Side-chain replacements in a minibinder against dihydroorotate dehydrogenase

The target is dihydroorotate dehydrogenase from Gammaproteobacteria, possibly a single domain of it.

Target sequence: MQVPLLVVCSCPDQSTGIKIAEALVTANVAACVTVQGSTATSVYRWNDKIEHATEAILLIKTTERRYPELEHLIQNLHPYQVPEIIALPITMGLNDYLSWVEKCTNSTN

Starting binder sequence: GLIARLRRKIARNKRLIAMNERKIVYNKALLKKVKGIIDALPKSDDDARRKWKLQYIIVDLYIDKAEYQRRRAKKAKAEYKAELAAQ

Folding the sequences together gives this model.
Amino acid sequence: MQVPLLVVCSCPDQSTGIKIAEALVTANVAACVTVQGSTATSVYRWNDKIEHATEAILLIKTTERRYPELEHLIQNLHPYQVPEIIALPITMGLNDYLSWVEKCTNSTN
Amino acid sequence: GLIARLRRKIARNKRLIAMNERKIVYNKALLKKVKGIIDALPKSDDDARRKWKLQYIIVDLYIDKAEYQRRRAKKAKAEYKAELAAQ
């Protein structure tokens, strides 16, 4: 069984996030993408200043095998030069759900 | 010096604005072509429709990306111009 991944990605707004989510699922590189309905606030240091950004958050369910394609597709489509894309291995989950994730991402298109 | 650096940043952002305006024009024309291809496909051709719908989403996102980058470049240019004028 492929290692399932939760990938977290932030976008400048919900509309962009939904379009990216649709592209990832349509391309079979993700099984499911949840786009947070409310904007999030990201707080970070840039040029010695504390900055705030309003963002939408994507929770992407995929597999280790498809991650390189998923990352590449997001980089091409994302409006940021360096988008937040981080992957966490899913160490435990409902077996039927994780099997579904693998099935959805096992097709090459 | 500071004045020369500000002028270079202004010039860079002017180029970014122009580049992204060209991308918007190009991709809007491409979006119309992709829409036409989708509209001409048989409704039962699931594989071809899925392929072209993905292309539609990709081109639509390229437009959004170019519009976002143009807005950022316009804002940065205005800020550098204001800083230059204050010198």
């Amino acid at each position: 069984m492929q290692v399932p991944l939760l990938v977290v990605c932030s976008c400048p707004d919900q509309s962009t996030g939904i379009k990216i989510a649709e592209a990832l699922v349509t391309a079979n590189v993700a099984a499911c993408v949840t786009v947070q309905g409310s904007t999030a606030t990201s707080v970070y240091r840039w040029n010695d200043k504390i900055e705030h950004a309003t963002e939408a958050i994507l929770l992407i369910k995929t597999t280790e095998r498809r991650y390189p394609e998923l990352e590449h597709l997001i980089q091409n489509l994302h409006p940021y030069q360096v988008p937040e894309i981080i992957a966490l291995p899913i160490t435990m989950g409902l077996n039927d759900y994780l099997s579904w994730v693998e099935k959805c991402t096992n097709s090459t298109n | 010096g500071l004045i020369a650096r500000l002028r270079r940043k202004i010039a860079r952002n002017k180029r970014l604005i122009a580049m992204n305006e060209r991308k918007i024009v190009y991709n809007k024309a491409l979006l119309k072509k992709v829409k036409g291809i989708i509209d001409a496909l048989p409704k039962s051709d699931d594989d071809a429709r899925r392929k072209w719908k993905l292309q539609y989403i990709i081109v639509d996102l390229y437009i959004d990306k170019a519009e976002y980058q143009r807005r950022r470049a316009k804002k940065a240019k205005a800020e550098y111009k204001a800083e230059l004028a204050a010198q």

Every structure here is modeled, and every statement about binding is a prediction from those models rather than a measurement.

Mutant 1. Leu54Asn/Ile58Pro is predicted to be strongly destabilizing for binding. In the starting design, our first parent sequence, the binder's Leu54 rests against target Ala23, Thr26 and Ala27, and Ile58 against target Leu77. The mutant cannot be placed reliably on the target. Asparagine probably suits this largely nonpolar patch poorly, and proline may distort the binder's second helix.

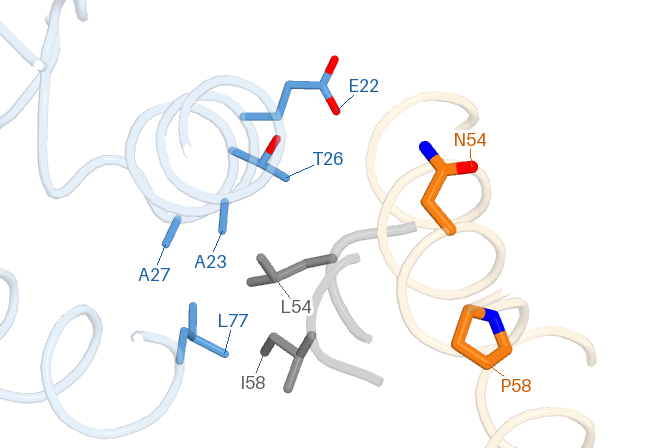
Leu54Asn/Ile58Pro overlaid on the parent's pose near Ala23, Thr26, Ala27 and Leu77, with old side chains gray, new ones orange and target residues blue. Each close-up shows one of several predicted models, with close polar atoms joined by dashes; some don't hold up in repeat predictions, and the text doesn't count them.

Mutant 2. With Leu61Val/Tyr68Phe in place, the binder is predicted to outperform the parent sequence. Val61 keeps target Lys19 and Leu77 but no longer reaches Ile20, while Phe68 lies against target Pro79 and Tyr80 as tyrosine did. These contacts do not explain the gain. Both replacements are carried forward.

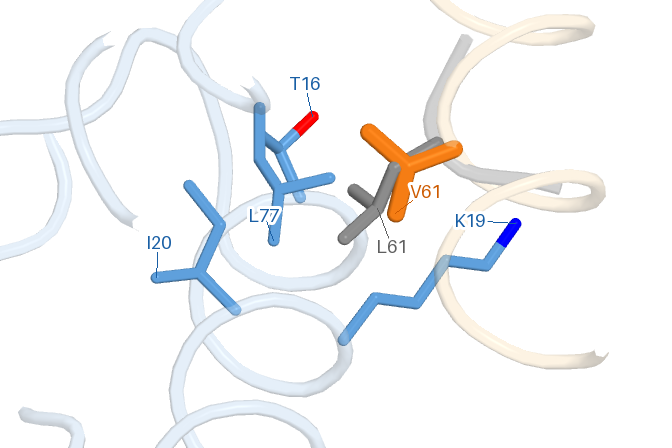
Leu61Val with target Thr16, Lys19, Ile20 and Leu77.

Mutant 3. After Asp60Gln/Phe68Arg, the predicted affinity is much lower, and the binding mode becomes uncertain. Glutamine cannot reproduce Asp60's salt bridge to target Lys19, and arginine puts a charge where a ring met target Pro79 and Tyr80. Either could be responsible.

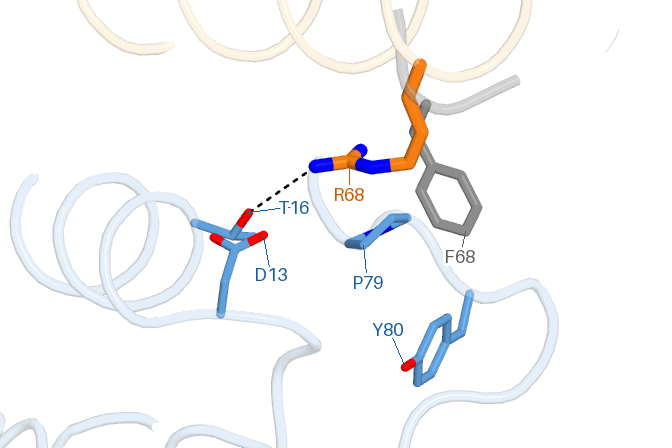
Phe68Arg with target Asp13, Thr16, Pro79 and Tyr80.

Mutant 4. The verdict on Arg50His/Leu54Met is reduced predicted binding. His50 retains arginine's hydrogen bond to the backbone of target Thr26 but loses its hydrogen bond and packing with target Asn109. Met54 touches the same residues as leucine, and binder Ile57 gains target Thr26. Histidine's shorter reach or methionine's flexibility may account for the decline.

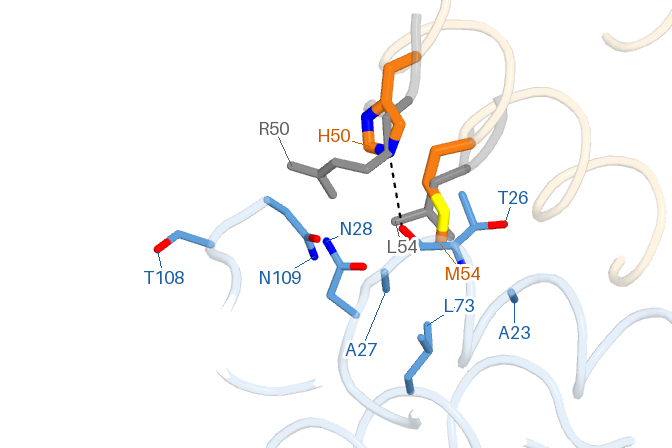
Arg50His/Leu54Met with target Ala23, Thr26, Ala27 and Asn109.

Mutant 5. Lys51Leu/Asp64Asn is computed to destabilize binding severely, leaving no dependable model of the complex. Lys51 only grazes target Asn109, whereas Asp64 forms a salt bridge with target Lys19. Asparagine removes that charge without offering extra surface in return, which makes it the likelier cause.

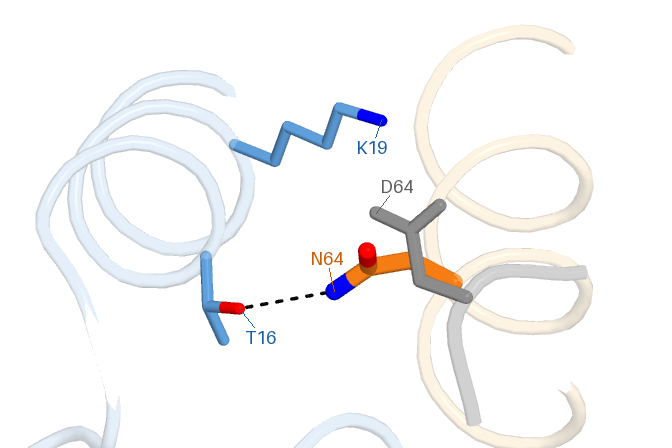
Asp64Asn with target Thr16 and Lys19.

Mutant 6. With Val61Thr/Lys65Glu in place, the binder falls far short of the parent sequence in prediction and has no settled position. Threonine brings a hydroxyl to the contact with target Lys19 and Leu77. Lys65 hydrogen-bonds to the backbone of target Asn76 and lies along His78 and Pro79. Glutamate cannot donate that bond, and backbone carbonyls would probably disfavor its negative charge.

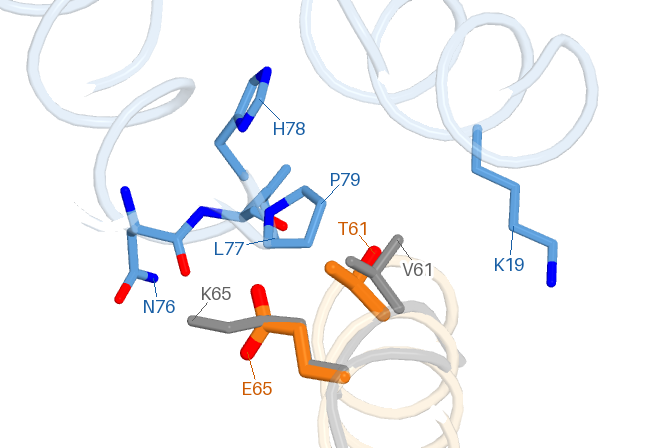
Val61Thr/Lys65Glu overlaid on the parent's pose near target Lys19, Asn76, Leu77, His78 and Pro79.

Mutant 7. After Arg50Phe/Lys65Tyr, the expected affinity is much lower, and the model cannot dock the binder convincingly. Both original side chains hydrogen-bond to target backbone, Arg50 at Thr26 and Asn109, and Lys65 at Asn76. Rigid, uncharged rings are probably poor substitutes for these flexible donors.

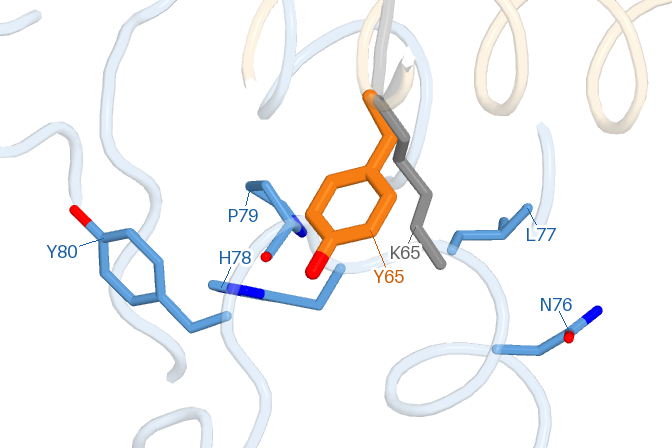
Lys65Tyr overlaid on the parent's pose near target Asn76, His78 and Pro79.

Mutant 8. The predicted verdict on Ile58Leu/Tyr62Thr is reduced binding, with an uncertain placement. Ile58 and Tyr62 both lean on target Leu77. Leucine changes the branching at one position and threonine removes much of the bulk at the other, so together they may cover this hydrophobic residue less well.

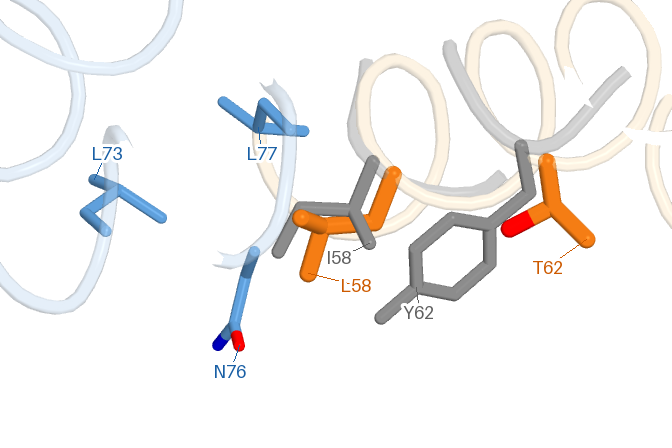
Ile58Leu/Tyr62Thr with target Leu73, Asn76 and Leu77.

Mutant 9. Leu54Gln/Lys65Arg is predicted to be heavily destabilizing for binding, and no trustworthy complex emerges. Glutamine puts a polar amide against target Ala23 and Ala27. Arginine preserves the charge at binder position 65, but its broader tip may fit less well by target Asn76. The pairing leaves arginine's own effect unknown.

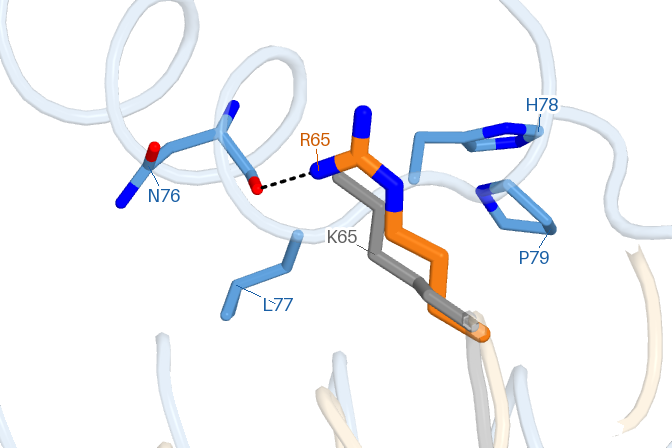
Lys65Arg with target Asn76, Leu77, His78 and Pro79.

Mutant 10. With Asp60Leu/Phe68Met in place, the binder is expected to underperform the parent sequence, and its position is in doubt. Leucine cannot form the salt bridge with target Lys19, and methionine lacks the flat face that phenylalanine presents to target Pro79 and Tyr80. Being hydrophobic seems insufficient for this pair.

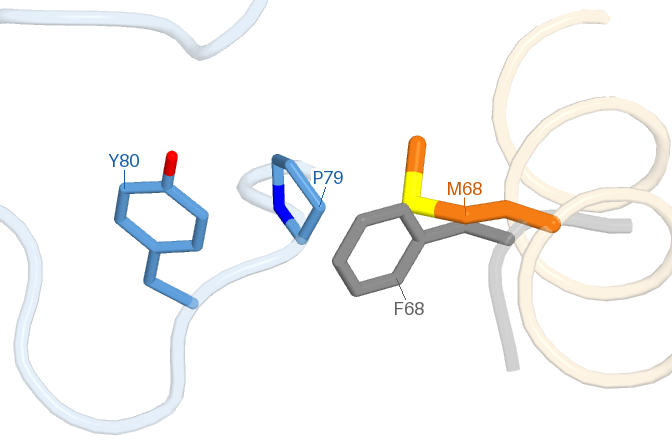
Phe68Met with target Pro79 and Tyr80.

Mutant 11. After Tyr62Leu/Gln69Leu, the predicted affinity is higher. Leu62 meets target Leu77 as tyrosine did, and Leu69, like glutamine, only brushes target Pro79. With the partners unchanged, the cause is unclear, although leucine suits nonpolar neighbors and favors helices. Both replacements join the parent sequence.

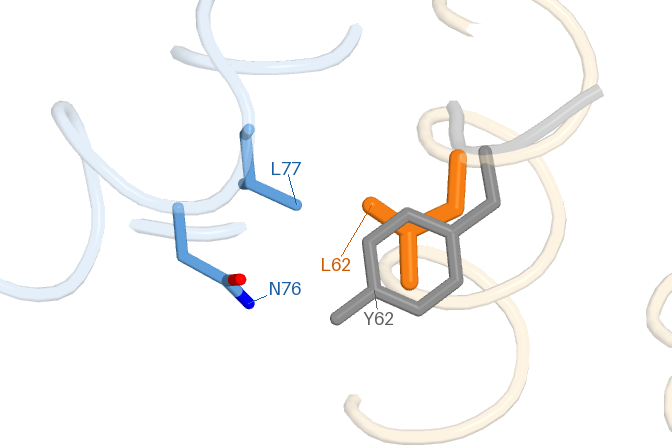
Tyr62Leu with target Asn76 and Leu77.

Mutant 12. The verdict on Arg50Ser/Leu62Met is sharply reduced predicted binding. In this parent, Arg50 merely skims target Thr26, Asn28 and Thr108, and serine keeps just the faint touch on Thr26. Met62 gives up target Leu77 for a glancing contact with Asn76. That lost hydrophobic packing is the more plausible explanation, though serine may contribute.

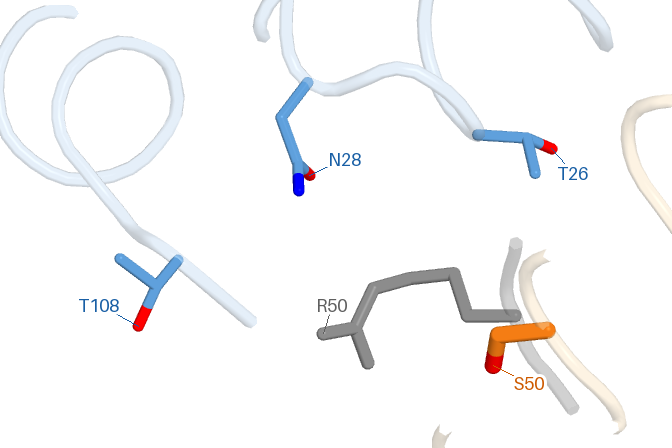
Arg50Ser with target Thr26, Asn28 and Thr108.

Mutant 13. Val61Ala/Asp64Tyr is predicted to be stabilizing for binding. Ala61 still touches target Lys19 and Leu77. Tyr64 trades the salt bridge for a hydrogen bond to target Asp13 and packing against Asp13, Ser15, Thr16 and Lys19. Elsewhere, the binder's Lys65 gains target Leu77 and its Leu69 settles against Pro79, while its Leu54, Ile58 and Phe68 lose Ala23, Leu77 and Tyr80, respectively. The ring's broad contact probably outweighs these losses, and alanine may let the helix shift. Both replacements are kept.

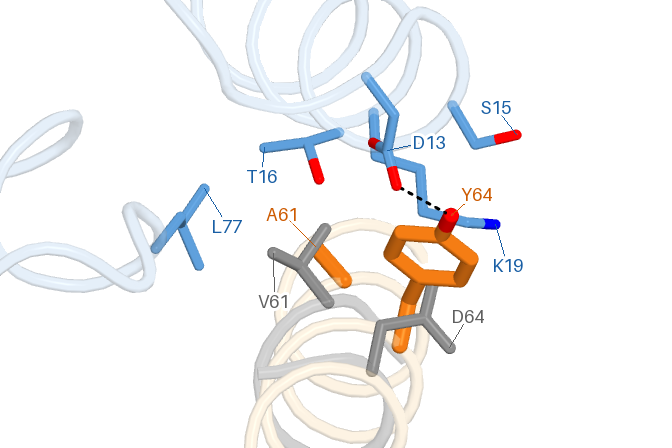
Val61Ala/Asp64Tyr with target Asp13, Ser15, Thr16, Lys19 and Leu77.

Mutant 14. With Lys9Glu/Asp47Lys in place, the binder roughly matches the parent sequence in predicted binding. Position 9 is in the binder's first helix and 47 in its second. Neither makes lasting contact with the target before or after, which likely explains why the charge reversals are tolerated. The parent stays as it is.

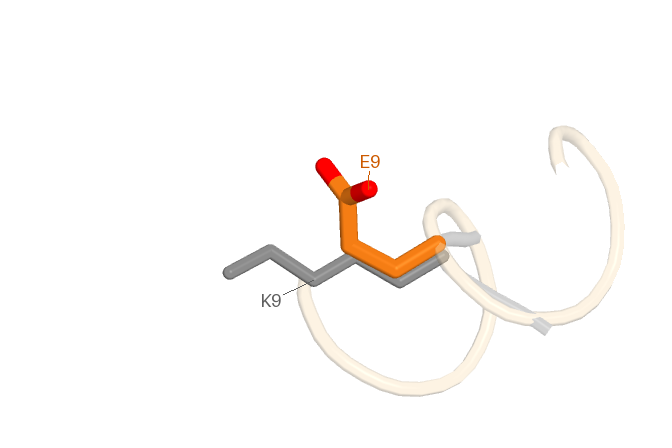
Lys9Glu, with no target residue close enough to draw.

Mutant 15. After Tyr64Gln/Lys65Ile, the computed affinity is far lower, and the binder finds no reliable placement. Glutamine lacks the ring that spans target Asp13 to Lys19. Isoleucine cannot make Lys65's hydrogen bonds to the backbone of target Asn76 and His78. The mutant probably loses neighboring anchors at once.

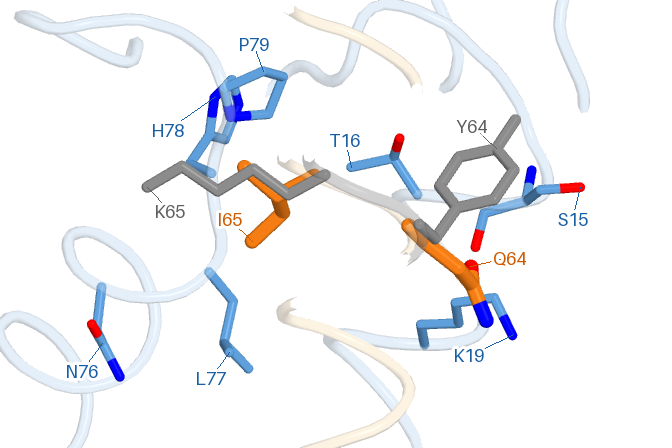
Tyr64Gln/Lys65Ile overlaid on the parent's pose near target Thr16, Lys19, Asn76 and His78.

Mutant 16. The verdict on Arg5Tyr/Lys74Arg is essentially unchanged predicted binding. These positions, in the binder's first and second helices, have no persistent target partner with either side chain, so little effect is unsurprising. Neither replacement is kept.

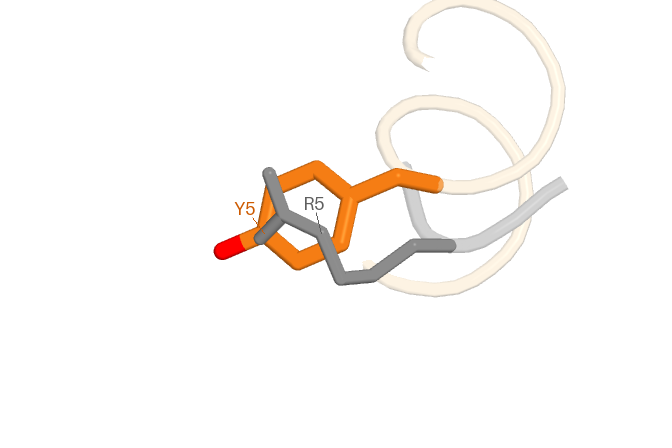
Arg5Tyr, with no target residue within drawing range.

Mutant 17. Asp47Lys/Phe68Tyr is predicted to be about neutral for binding. Lys47 again stays clear of the target, and Tyr68 sits against target Pro12 and Pro79 just as phenylalanine does in this parent. The ring appears to matter more than the hydroxyl. The parent sequence is retained.

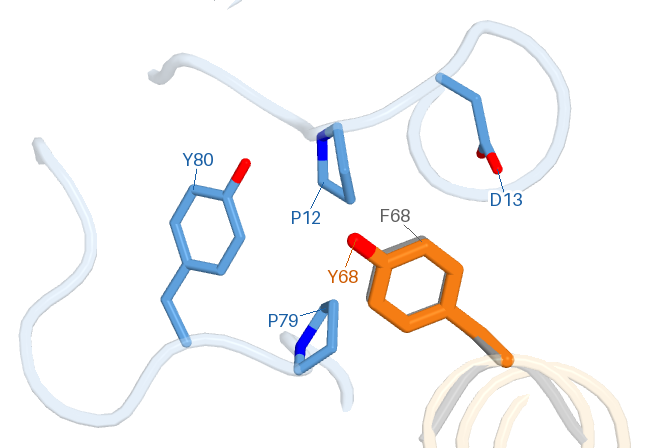
Phe68Tyr with target Pro12, Asp13, Pro79 and Tyr80.

Mutant 18. With Gly1Ser/Arg50Lys in place, the binder is expected to perform about as well as the parent sequence. The binder's first residue makes no sustained target contact in either form. Arg50 now has none either, and Lys50 adds a hydrogen bond to target Asn28 without evident benefit. Neither replacement is adopted.

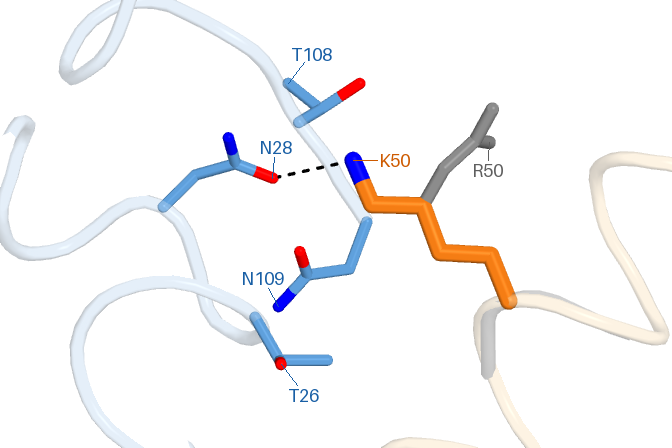
Arg50Lys with target Thr26, Asn28, Thr108 and Asn109.

The best design overall is mutant 13, which differs from the start by Leu61Ala/Tyr62Leu/Asp64Tyr/Tyr68Phe/Gln69Leu. It is predicted to bind far better than the starting design, through a confidently modeled interface.

Final binder sequence: GLIARLRRKIARNKRLIAMNERKIVYNKALLKKVKGIIDALPKSDDDARRKWKLQYIIVDALIYKAEFLRRRAKKAKAEYKAELAAQ

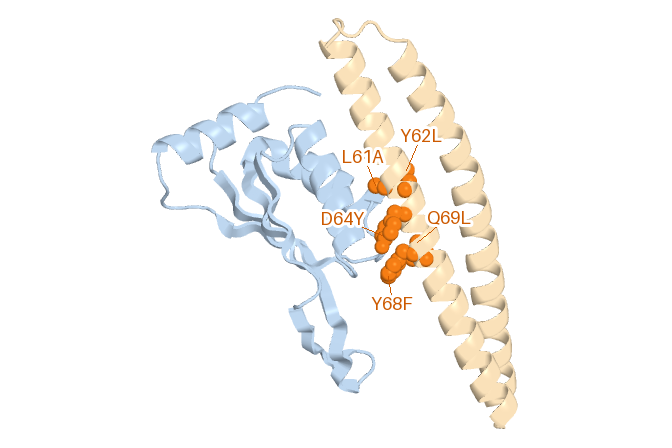
The final complex, with the target pale blue, the binder pale orange and side chains that differ from the start as orange spheres.

What does this target want? Replacements always came in pairs, so single-position preferences are inferences. The predictions favor a binder whose second helix presents nonpolar side chains to the target's helices: Leu54 against Thr26 and Ala27, Ile57 against Glu22, Ala23 and Thr26, Ile58 against Leu73, and Leu62 against Leu77. A small nonpolar residue suits binder position 61, between target Lys19 and Leu77.

They also favor Asp60 for its salt bridge to target Lys19, Tyr64 for its packing and hydrogen bond to target Asp13, and Lys65 for the backbone of target Asn76 and His78. An aromatic ring at 68 suits target Pro12 and Pro79, with Leu69 alongside Pro79.

The predictions argue against polar residues at binder positions 54 and 61, proline in the contact helix, threonine or methionine at 62, amides at 64, and giving up Asp60, Lys65 or the ring at 68. Arginine or lysine is the safer choice at 50, while positions away from the interface appear to offer little gain.